Interviewer: The starting design is an antibody Fv against a short chain dehydrogenase from the Terrabacteria group, possibly just one domain of it.

Target: METTQKIALVTGGSRGLGRNSAIALSRKGIDVIVTYHTRKDEAESVVKEIEGNGRKAAALQLDAGDVSSFEAFESKLSNVHLEAFA

Starting design: VH: QVQLQQSGAELARPGASVKLSCKATGYTFTDYIIQWVKQRPGQGMEWIGAINPYYGATRYTQKFKGKATLTADKSSSTAFMQLRSLASEDSAVYYCAREGSIFKKRDDTYWGQGTTLTVSS VL: QAVVTQESALTTSPGETVTLTCRSSTGAITEYNDVNWVQEKPDHLFTGLIGGISDRNPGVPARFSGSLIGDKAALTITGAQTEDEAIYFCALLYKDHWVFGGGTKLTVL

Structure prediction before any mutation:
């Protein structure tokens, strides 16, 4: 029986409630992907904080108002899936 | 220094199977996905598929489902590709390559030297 | 199915700037996409140059740069050298797999 790792995707996770949720999840032992639209530096700061809690994290760009960004984002999530799951 | 050392040239008969190897050194083998690519003379590159060496999870381009099987051996840091039911169109140079990693925040790639497969008619 | 298109051949001279392009049949390549560039030299020597559209691999000379120009990905060689004569492939991440262009043969005369 194979075990699976849990990884959370937090959209808008670079600031505000999304940031708080992402950090809280990391404290519960969950690896986290956060999304950002334009503020990569904010998202990377959240990633560093989560990594400081001993978990894996990364930031992926997503514009919720731009359909073209969804297709590219889904392609990147497919690679996240391959990297993270059996 | 990251290196991918592939097995030597193969000569095979139609209908046979071959297993190509790709030994990784200079990094933690299980941290990065290994992809496989086919190049025929005078043609472009075809992505065959990829394997996560930690979990053994695989993906294939539709064309190569049933043709290629990807495996990895953690203890020898070696990825393998088996090609079955060989035909003349399988004659090509086959590459392994290490992809970047989203969690390691790397997007650099590294390529093996290629393995030439010749399927005699 | 995605088709990635590159110039089949380009010629340049030492010291010149040359730009290779990479276009997708599925739409514009944007900053949200993921594009890699790889160099093939004689006897199957493949060297990764650029990942993530613009990130140079460690050890790759600074004259190589990746960017977006209009709706295409681009590889620019600023001050081409004779050893840059090679075939250059781009690869676009599309859905769950990589799609390679046909390659550009660059001649440096």
């Amino acid at each position: 029986m194979e075990t699976t790792q849990k990884i959370a995707l937090v959209t808008g996770g670079s600031r505000g409630l999304g940031r708080n949720s992402a950090i809280a999840l990391s404290r519960k032992g969950i690896d986290v992907i956060v999304t950002y639209h334009t503020r990569k530096d904010e998202a990377e700061s959240v990633v560093k904080e989560i990594e400081g809690n001993g978990r894996k994290a990364a930031a992926l760009q997503l514009d919720a108002g731009d359909v073209s960004s969804f297709e590219a984002f889904e392609s990147k999530l497919s690679n996240v899936h391959l990297e993270a799951f059996a | 220094q990251v290196q991918l050392q592939q097995s030597g040239a193969e000569l095979a008969r139609p209908g046979a199977s071959v297993k190509l190897s790709c030994k990784a050194t200079g990094y933690t083998f299980t941290d990065y996905i290994i992809q496989w690519v086919k190049q025929r003379p005078g043609q472009g590159m075809e992505w065959i598929g990829a394997i996560n060496p930690y979990y053994g999870a695989t993906r294939y381009t539709q064309k190569f489902k049933g043709k290629a099987t990807l495996t990895a051996d953690k203890s020898s840091s070696t990825a393998f590709m088996q090609l079955r039911s060989l035909a003349s169109e399988d004659s090509a140079v086959y590459y392994c390559a290490r992809e970047g990693s989203i969690f390691k925040k790397r997007d650099d790639t590294y390529w093996g030297q290629g393995t030439t497969l010749t399927v005699s008619s | 199915q995605a088709v990635v298109t590159q110039e089949s051949a380009l010629t340049t001279s030492p010291g010149e700037t040359v730009t290779l392009t990479c276009r997708s049949s599925t739409g514009a390549i944007t900053e949200y996409n993921d594009v890699n560039w790889v160099q093939e030299k004689p006897d199957h020597l493949f060297t990764g140059l650029i990942g993530g559209i613009s990130d140079r691999n460690p050890g790759v000379p600074a004259r190589f740069s990746g960017s977006l120009i209009g709706d295409k990905a681009a590889l620019t060689i600023t001050g081409a050298q004779t050893e840059d004569e090679a075939i250059y492939f781009c690869a676009l991440l599309y859905k769950d797999h990589w799609v390679f262009g046909g390659g550009t043969k660059l001649t440096v005369l």

How does the antibody sit?

Designer: Its heavy chain gathers around target residues Ser78 to Ala86, mostly helix, with heavy Phe103 also reaching a strand and heavy Lys105 forming a salt bridge to target Glu51. The light chain meets the same helix at Ser75 and Lys76. Numbering is sequential along each chain, and residues not marked heavy or light are the target's. All structures and binding outcomes here are computed, with no measurements behind them.

Interviewer: What does heavy Asn52→Ser do in CDR-H2?

Designer: It is predicted to bind worse. Asparagine hydrogen-bonds to the backbone of Leu82 and Glu83, whereas serine finds no stable partner here. Heavy Ile33 also loses its packing, and a new salt bridge from heavy Asp31 to Lys56 apparently cannot compensate. The start remains the working design.

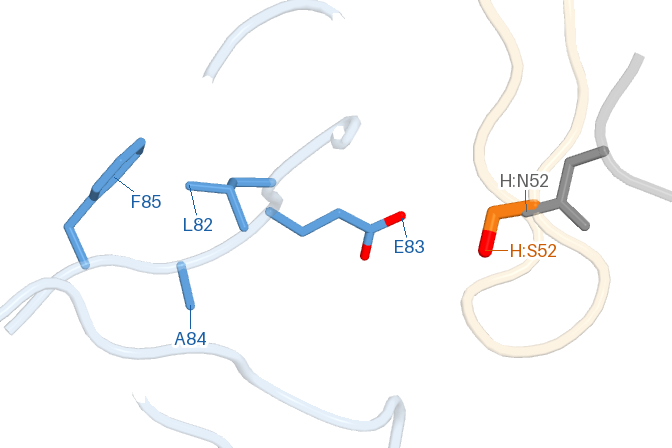
Heavy Asn52→Ser near Leu82 and Glu83, with the old side chain gray, the new one orange and target residues blue. The close-ups each come from a single predicted structure, whose polar contacts are dashed; only those that persist from model to model count as bonds in the text.

Interviewer: And heavy Tyr55→Ala in CDR-H2 with heavy Ser101→Lys in CDR-H3?

Designer: That variant is predicted to bind far more weakly. Alanine touches Ala86 in place of the ring's contacts with Ala84 and Phe85. Lysine gives up serine's hydrogen bond to Glu83 and sits near Lys56, while heavy Lys105 loses its salt bridge. Repulsion between positive charges may contribute, though neither mutation is isolated.

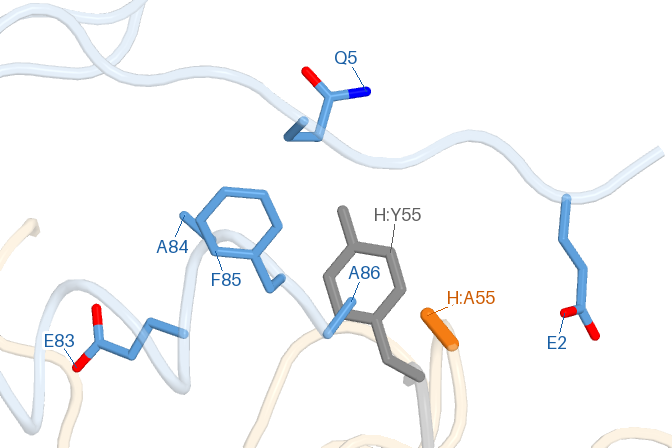
Heavy Tyr55→Ala beside target Ala84, Phe85 and Ala86.

Interviewer: What about heavy Tyr55→Trp?

Designer: Predicted binding is about the same. The larger ring lies against Gln5, Phe85 and Ala86 and hydrogen-bonds to the Ala84 backbone. Those contacts bring no evident benefit, so tyrosine stays.

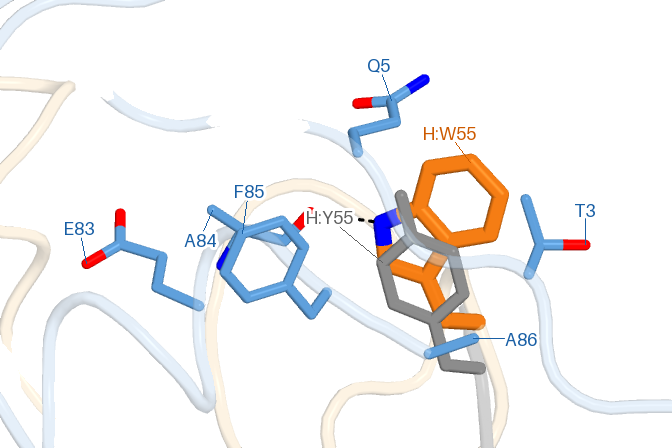
Heavy Tyr55→Trp with target Gln5, Ala84, Phe85 and Ala86.

Interviewer: How do light Tyr32→Phe and light Asn33→Asp fare in CDR-L1?

Designer: The pair is predicted to bind worse. Tyrosine rests against Gln61, Asp63 and Ser69, with a backbone hydrogen bond to Lys76; phenylalanine meets only Ser68 and Ser69. Aspartate loses asparagine's faint contact with Ala72 and Lys76. Heavy chain contacts shift too, and either mutation could be responsible.

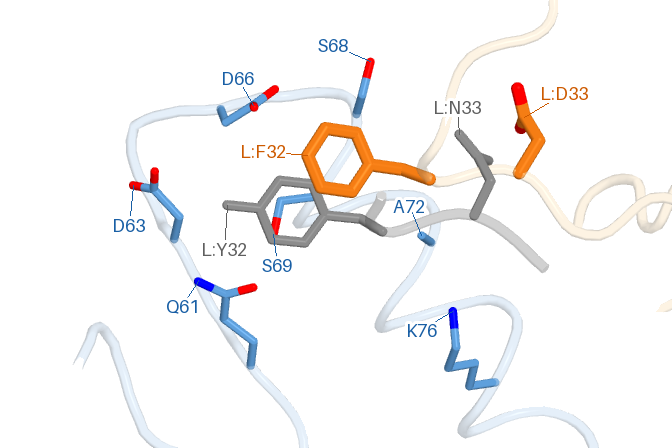
Light Tyr32→Phe and Asn33→Asp near target Gln61, Asp63, Ser69 and Lys76.

Interviewer: What happens with heavy Tyr55→Lys plus heavy Ile102→Asn in CDR-H3?

Designer: This variant is predicted to bind better and becomes the working design. Lysine trades the ring's packing for contact with Ala86. Asparagine keeps isoleucine's Val80 contact and backbone hydrogen bond to Glu83, and its amide adds a hydrogen bond to that glutamate, although heavy Ser101 loses its own. Light Tyr94 and light Lys95 also engage Glu71. A polar partner plausibly suits Glu83, but the credit belongs to the pair.

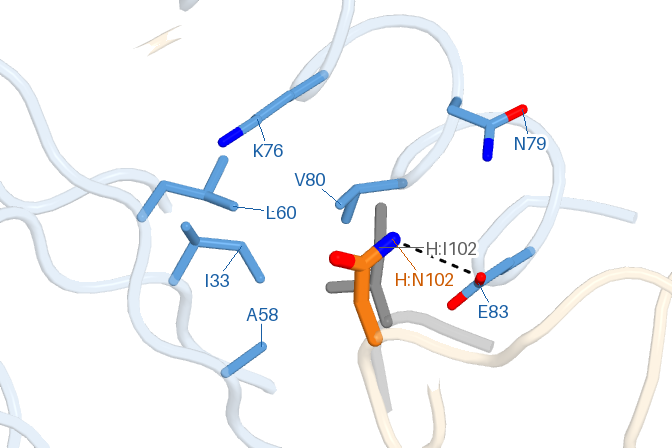
Heavy Ile102→Asn among target Asn79, Val80 and Glu83.

Interviewer: And heavy Ile33→Gly in CDR-H1 with light Tyr94→Ser in CDR-L3?

Designer: It is predicted to bind far worse. Isoleucine covers Leu82 and Glu83, and tyrosine leans on Glu71. Removing that bulk may strip support from the interface, but the variant cannot be placed reliably, so its contacts are unknown.

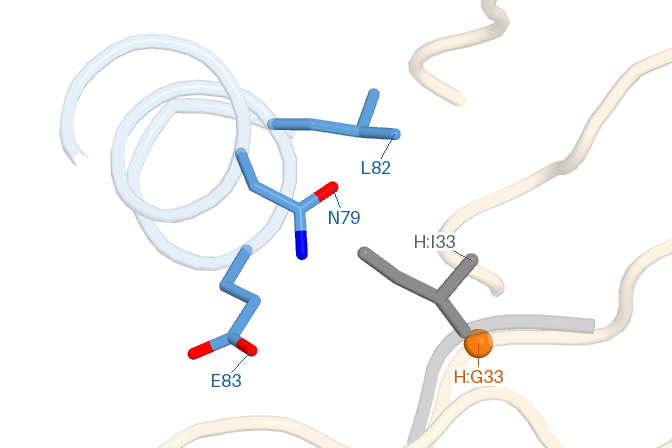
Heavy Ile33→Gly, overlaid on the earlier design's pose, near target Asn79, Leu82 and Glu83.

Interviewer: What about heavy Asn102→Pro and heavy Phe103→Tyr, both in CDR-H3?

Designer: With these, the antibody is predicted to bind more weakly. Neither new residue holds a lasting contact. Asparagine's bonds to Glu83 vanish, as do phenylalanine's broad packing and the heavy Lys105 salt bridge. Proline lacks a backbone hydrogen to donate, and tyrosine brings a hydroxyl to a largely nonpolar patch; either might dislodge the loop.

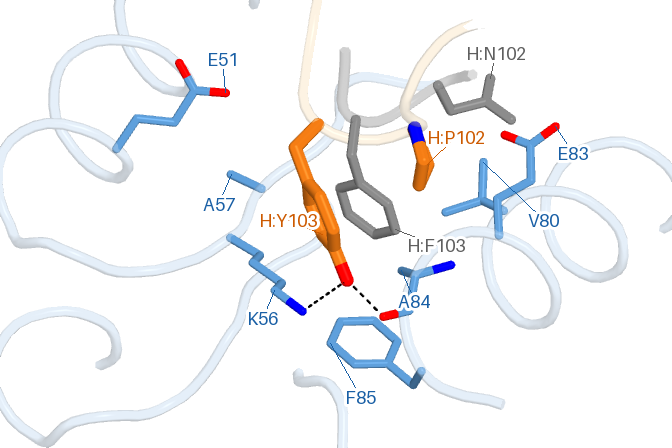
Heavy Asn102→Pro and Phe103→Tyr with target Lys56, Val80, Glu83 and Ala84.

Interviewer: How does heavy Asn52→Ser fare alongside light Asp96→Ser in CDR-L3?

Designer: The combination is predicted to bind more tightly, and both mutations carry forward. Heavy Ser52 now keeps the hydrogen bonds to the Leu82 and Glu83 backbone and nestles against both residues. Where aspartate only grazes Ser78, light Ser96 hydrogen-bonds to it and, through its backbone, to Ser75. Since heavy Ser52 alone is unfavorable in the starting design, its effect may depend on context, or the light mutation may supply the gain.

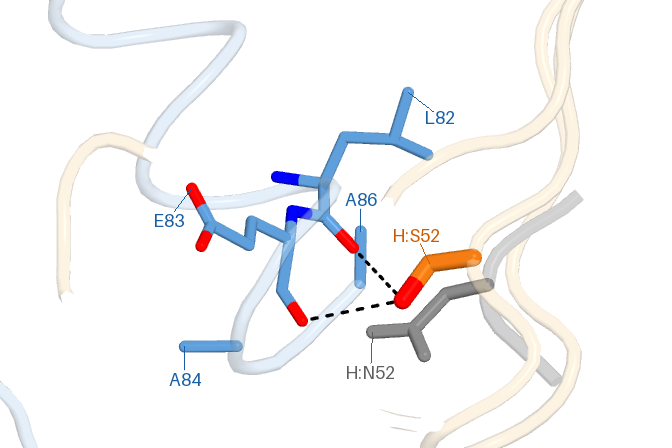
Heavy Asn52→Ser beside target Leu82, Glu83, Ala84 and Ala86.

Interviewer: What does heavy Ala57→Phe do in CDR-H2?

Designer: It is predicted to bind worse. The ring keeps alanine's contact with Ala86 and adds Phe85, so the contacts do not explain the decline.

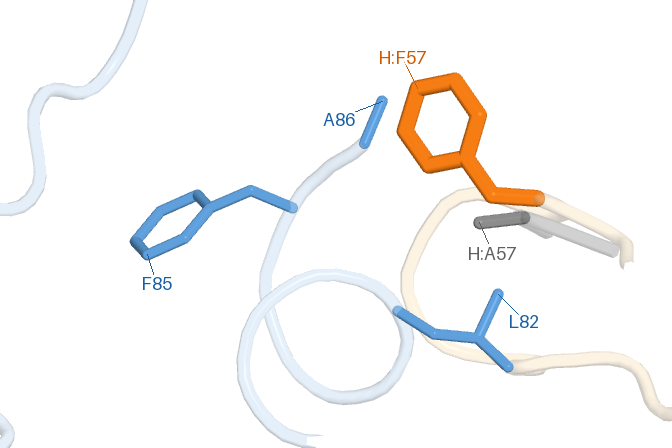
Heavy Ala57→Phe near target Leu82, Phe85 and Ala86.

Interviewer: And heavy Phe103→Met?

Designer: This one is predicted to bind better and joins the working design. Methionine retains Lys56, Ala57, Val80, Glu83 and Ala84, exchanging Ala58 for Phe85. Backbone hydrogen bonds to Glu83 from heavy positions 102 and 103 disappear, but heavy Asn102 reaches Leu60 and heavy Tyr54 gains Lys56 and Phe85. A flexible nonpolar chain may fit between strand and helix more comfortably than a rigid ring.

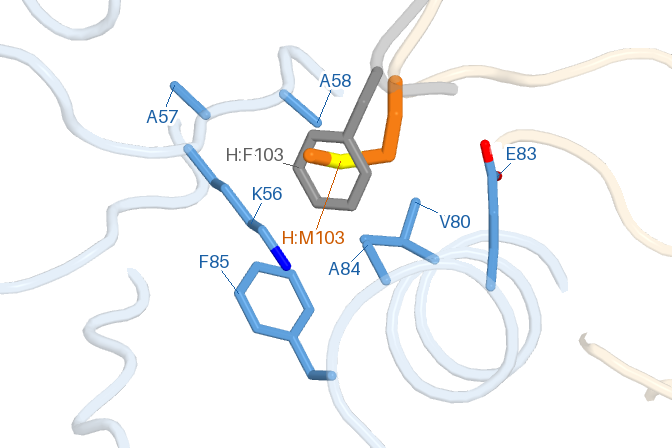
Heavy Phe103→Met among target Lys56, Ala57, Val80, Ala84 and Phe85.

Interviewer: What about heavy Asp31→Trp in CDR-H1 with heavy Arg59→Gly in CDR-H2?

Designer: The variant is predicted to bind far more weakly, with no trustworthy placement on the target. Aspartate only brushes Glu83, whereas arginine hydrogen-bonds to Ser78 and Asn79. Losing those bonds is a plausible cause, though the bulky tryptophan could also interfere.

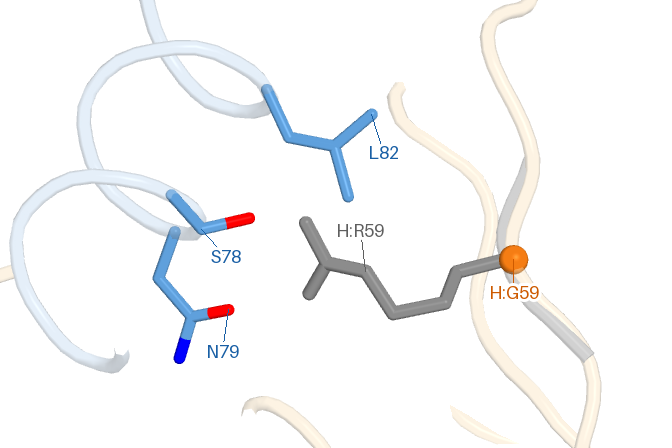
Heavy Arg59→Gly beside target Ser78, Asn79 and Leu82.

Interviewer: How about light Glu31→Ser in CDR-L1?

Designer: Predicted binding is essentially unchanged. Both residues merely skim Gln61, suggesting that this charge matters little. Glutamate stays.

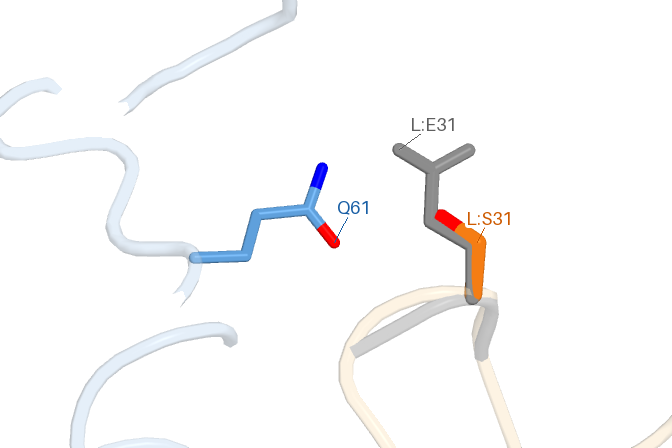
Light Glu31→Ser near target Gln61.

Interviewer: And light Tyr94→Trp in CDR-L3?

Designer: It is predicted to bind about as well, and is not kept. Either ring rests on Glu71, so the larger one seems to add nothing, while heavy Ser52 loses its packing against Glu83.

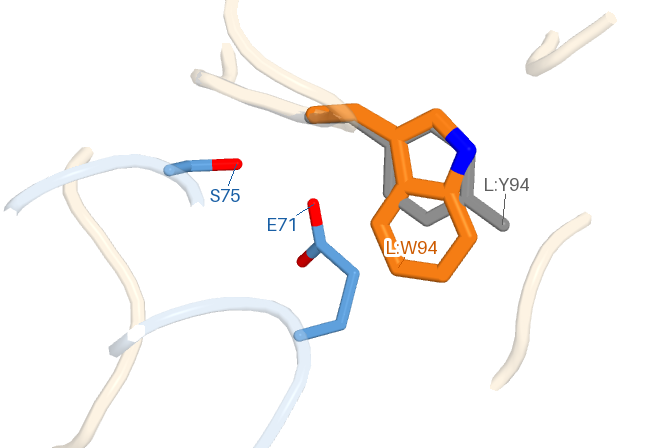
Light Tyr94→Trp with target Glu71 and Ser75.

Interviewer: What does heavy Thr58→Asn do in CDR-H2?

Designer: Predicted binding holds level, so threonine remains. Both small polar residues sit at the fringe, scarcely reaching Leu82.

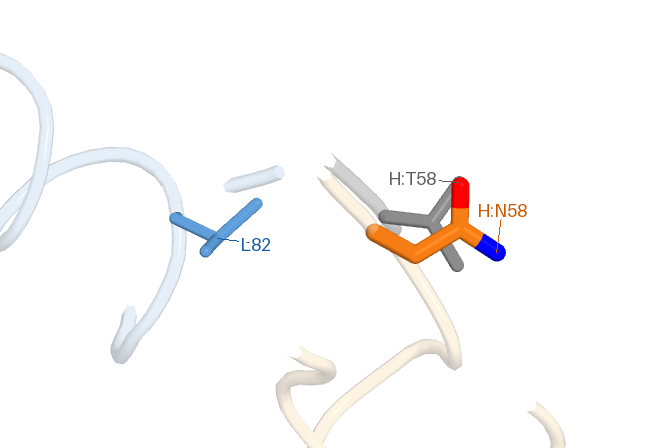
Heavy Thr58→Asn near target Leu82.

Interviewer: And heavy Tyr54→Trp in the same loop?

Designer: The variant is predicted to bind similarly. Tryptophan preserves the packing against Ala84 and Phe85 and replaces the hydrogen bond to Lys56 with packing, while heavy Arg59 regains Leu82. The trade looks even, and tyrosine stays.

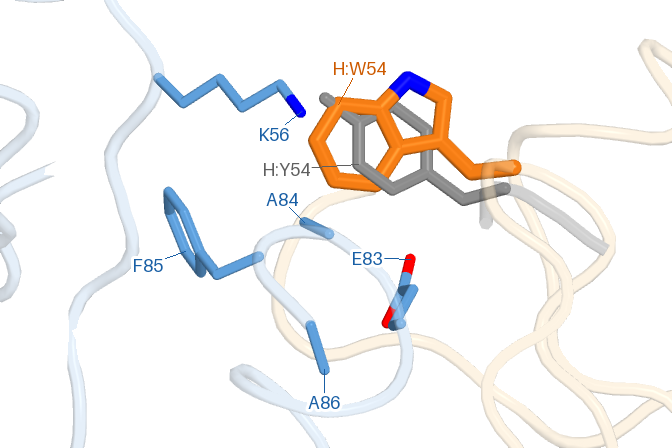
Heavy Tyr54→Trp beside target Lys56, Ala84 and Phe85.

Interviewer: Which design comes out best overall?

Designer: The one carrying heavy Asn52→Ser, Tyr55→Lys, Ile102→Asn and Phe103→Met, plus light Asp96→Ser. It is predicted to bind far better than the start, with a confidently modelled interface.

Final design: VH: QVQLQQSGAELARPGASVKLSCKATGYTFTDYIIQWVKQRPGQGMEWIGAISPYKGATRYTQKFKGKATLTADKSSSTAFMQLRSLASEDSAVYYCAREGSNMKKRDDTYWGQGTTLTVSS VL: QAVVTQESALTTSPGETVTLTCRSSTGAITEYNDVNWVQEKPDHLFTGLIGGISDRNPGVPARFSGSLIGDKAALTITGAQTEDEAIYFCALLYKSHWVFGGGTKLTVL

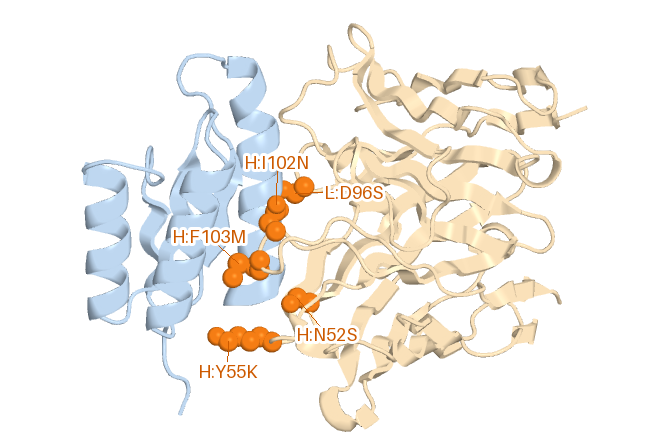
The final complex, with the target pale blue, the antibody pale orange and side chains that differ from the start as orange spheres.

Interviewer: So what does this target want from a binder?

Designer: The predictions favor nonpolar packing between its strand and helix, with hydrogen bonds along that helix. At heavy 103 they prefer flexible methionine, the only gain traced to a single mutation. Small neutral polar residues at heavy 52, heavy 102 and light 96 do well in combination, as does lysine at heavy 55. Heavy Ile33 covers Leu82, heavy Arg59 bonds to Ser78 and Asn79, heavy Ser101 to Glu83, and light Tyr32 to Asp63, while heavy Lys105 pairs with Glu51. Tyrosine or tryptophan serves at heavy 54 and light 94.

The predictions disfavor phenylalanine at heavy 57. From paired mutations, and so less certainly, they also discourage glycine at heavy 33 or 59, positive charge at heavy 101 near Lys56, proline and tyrosine at heavy 102 and 103, and phenylalanine and aspartate at light 32 and 33.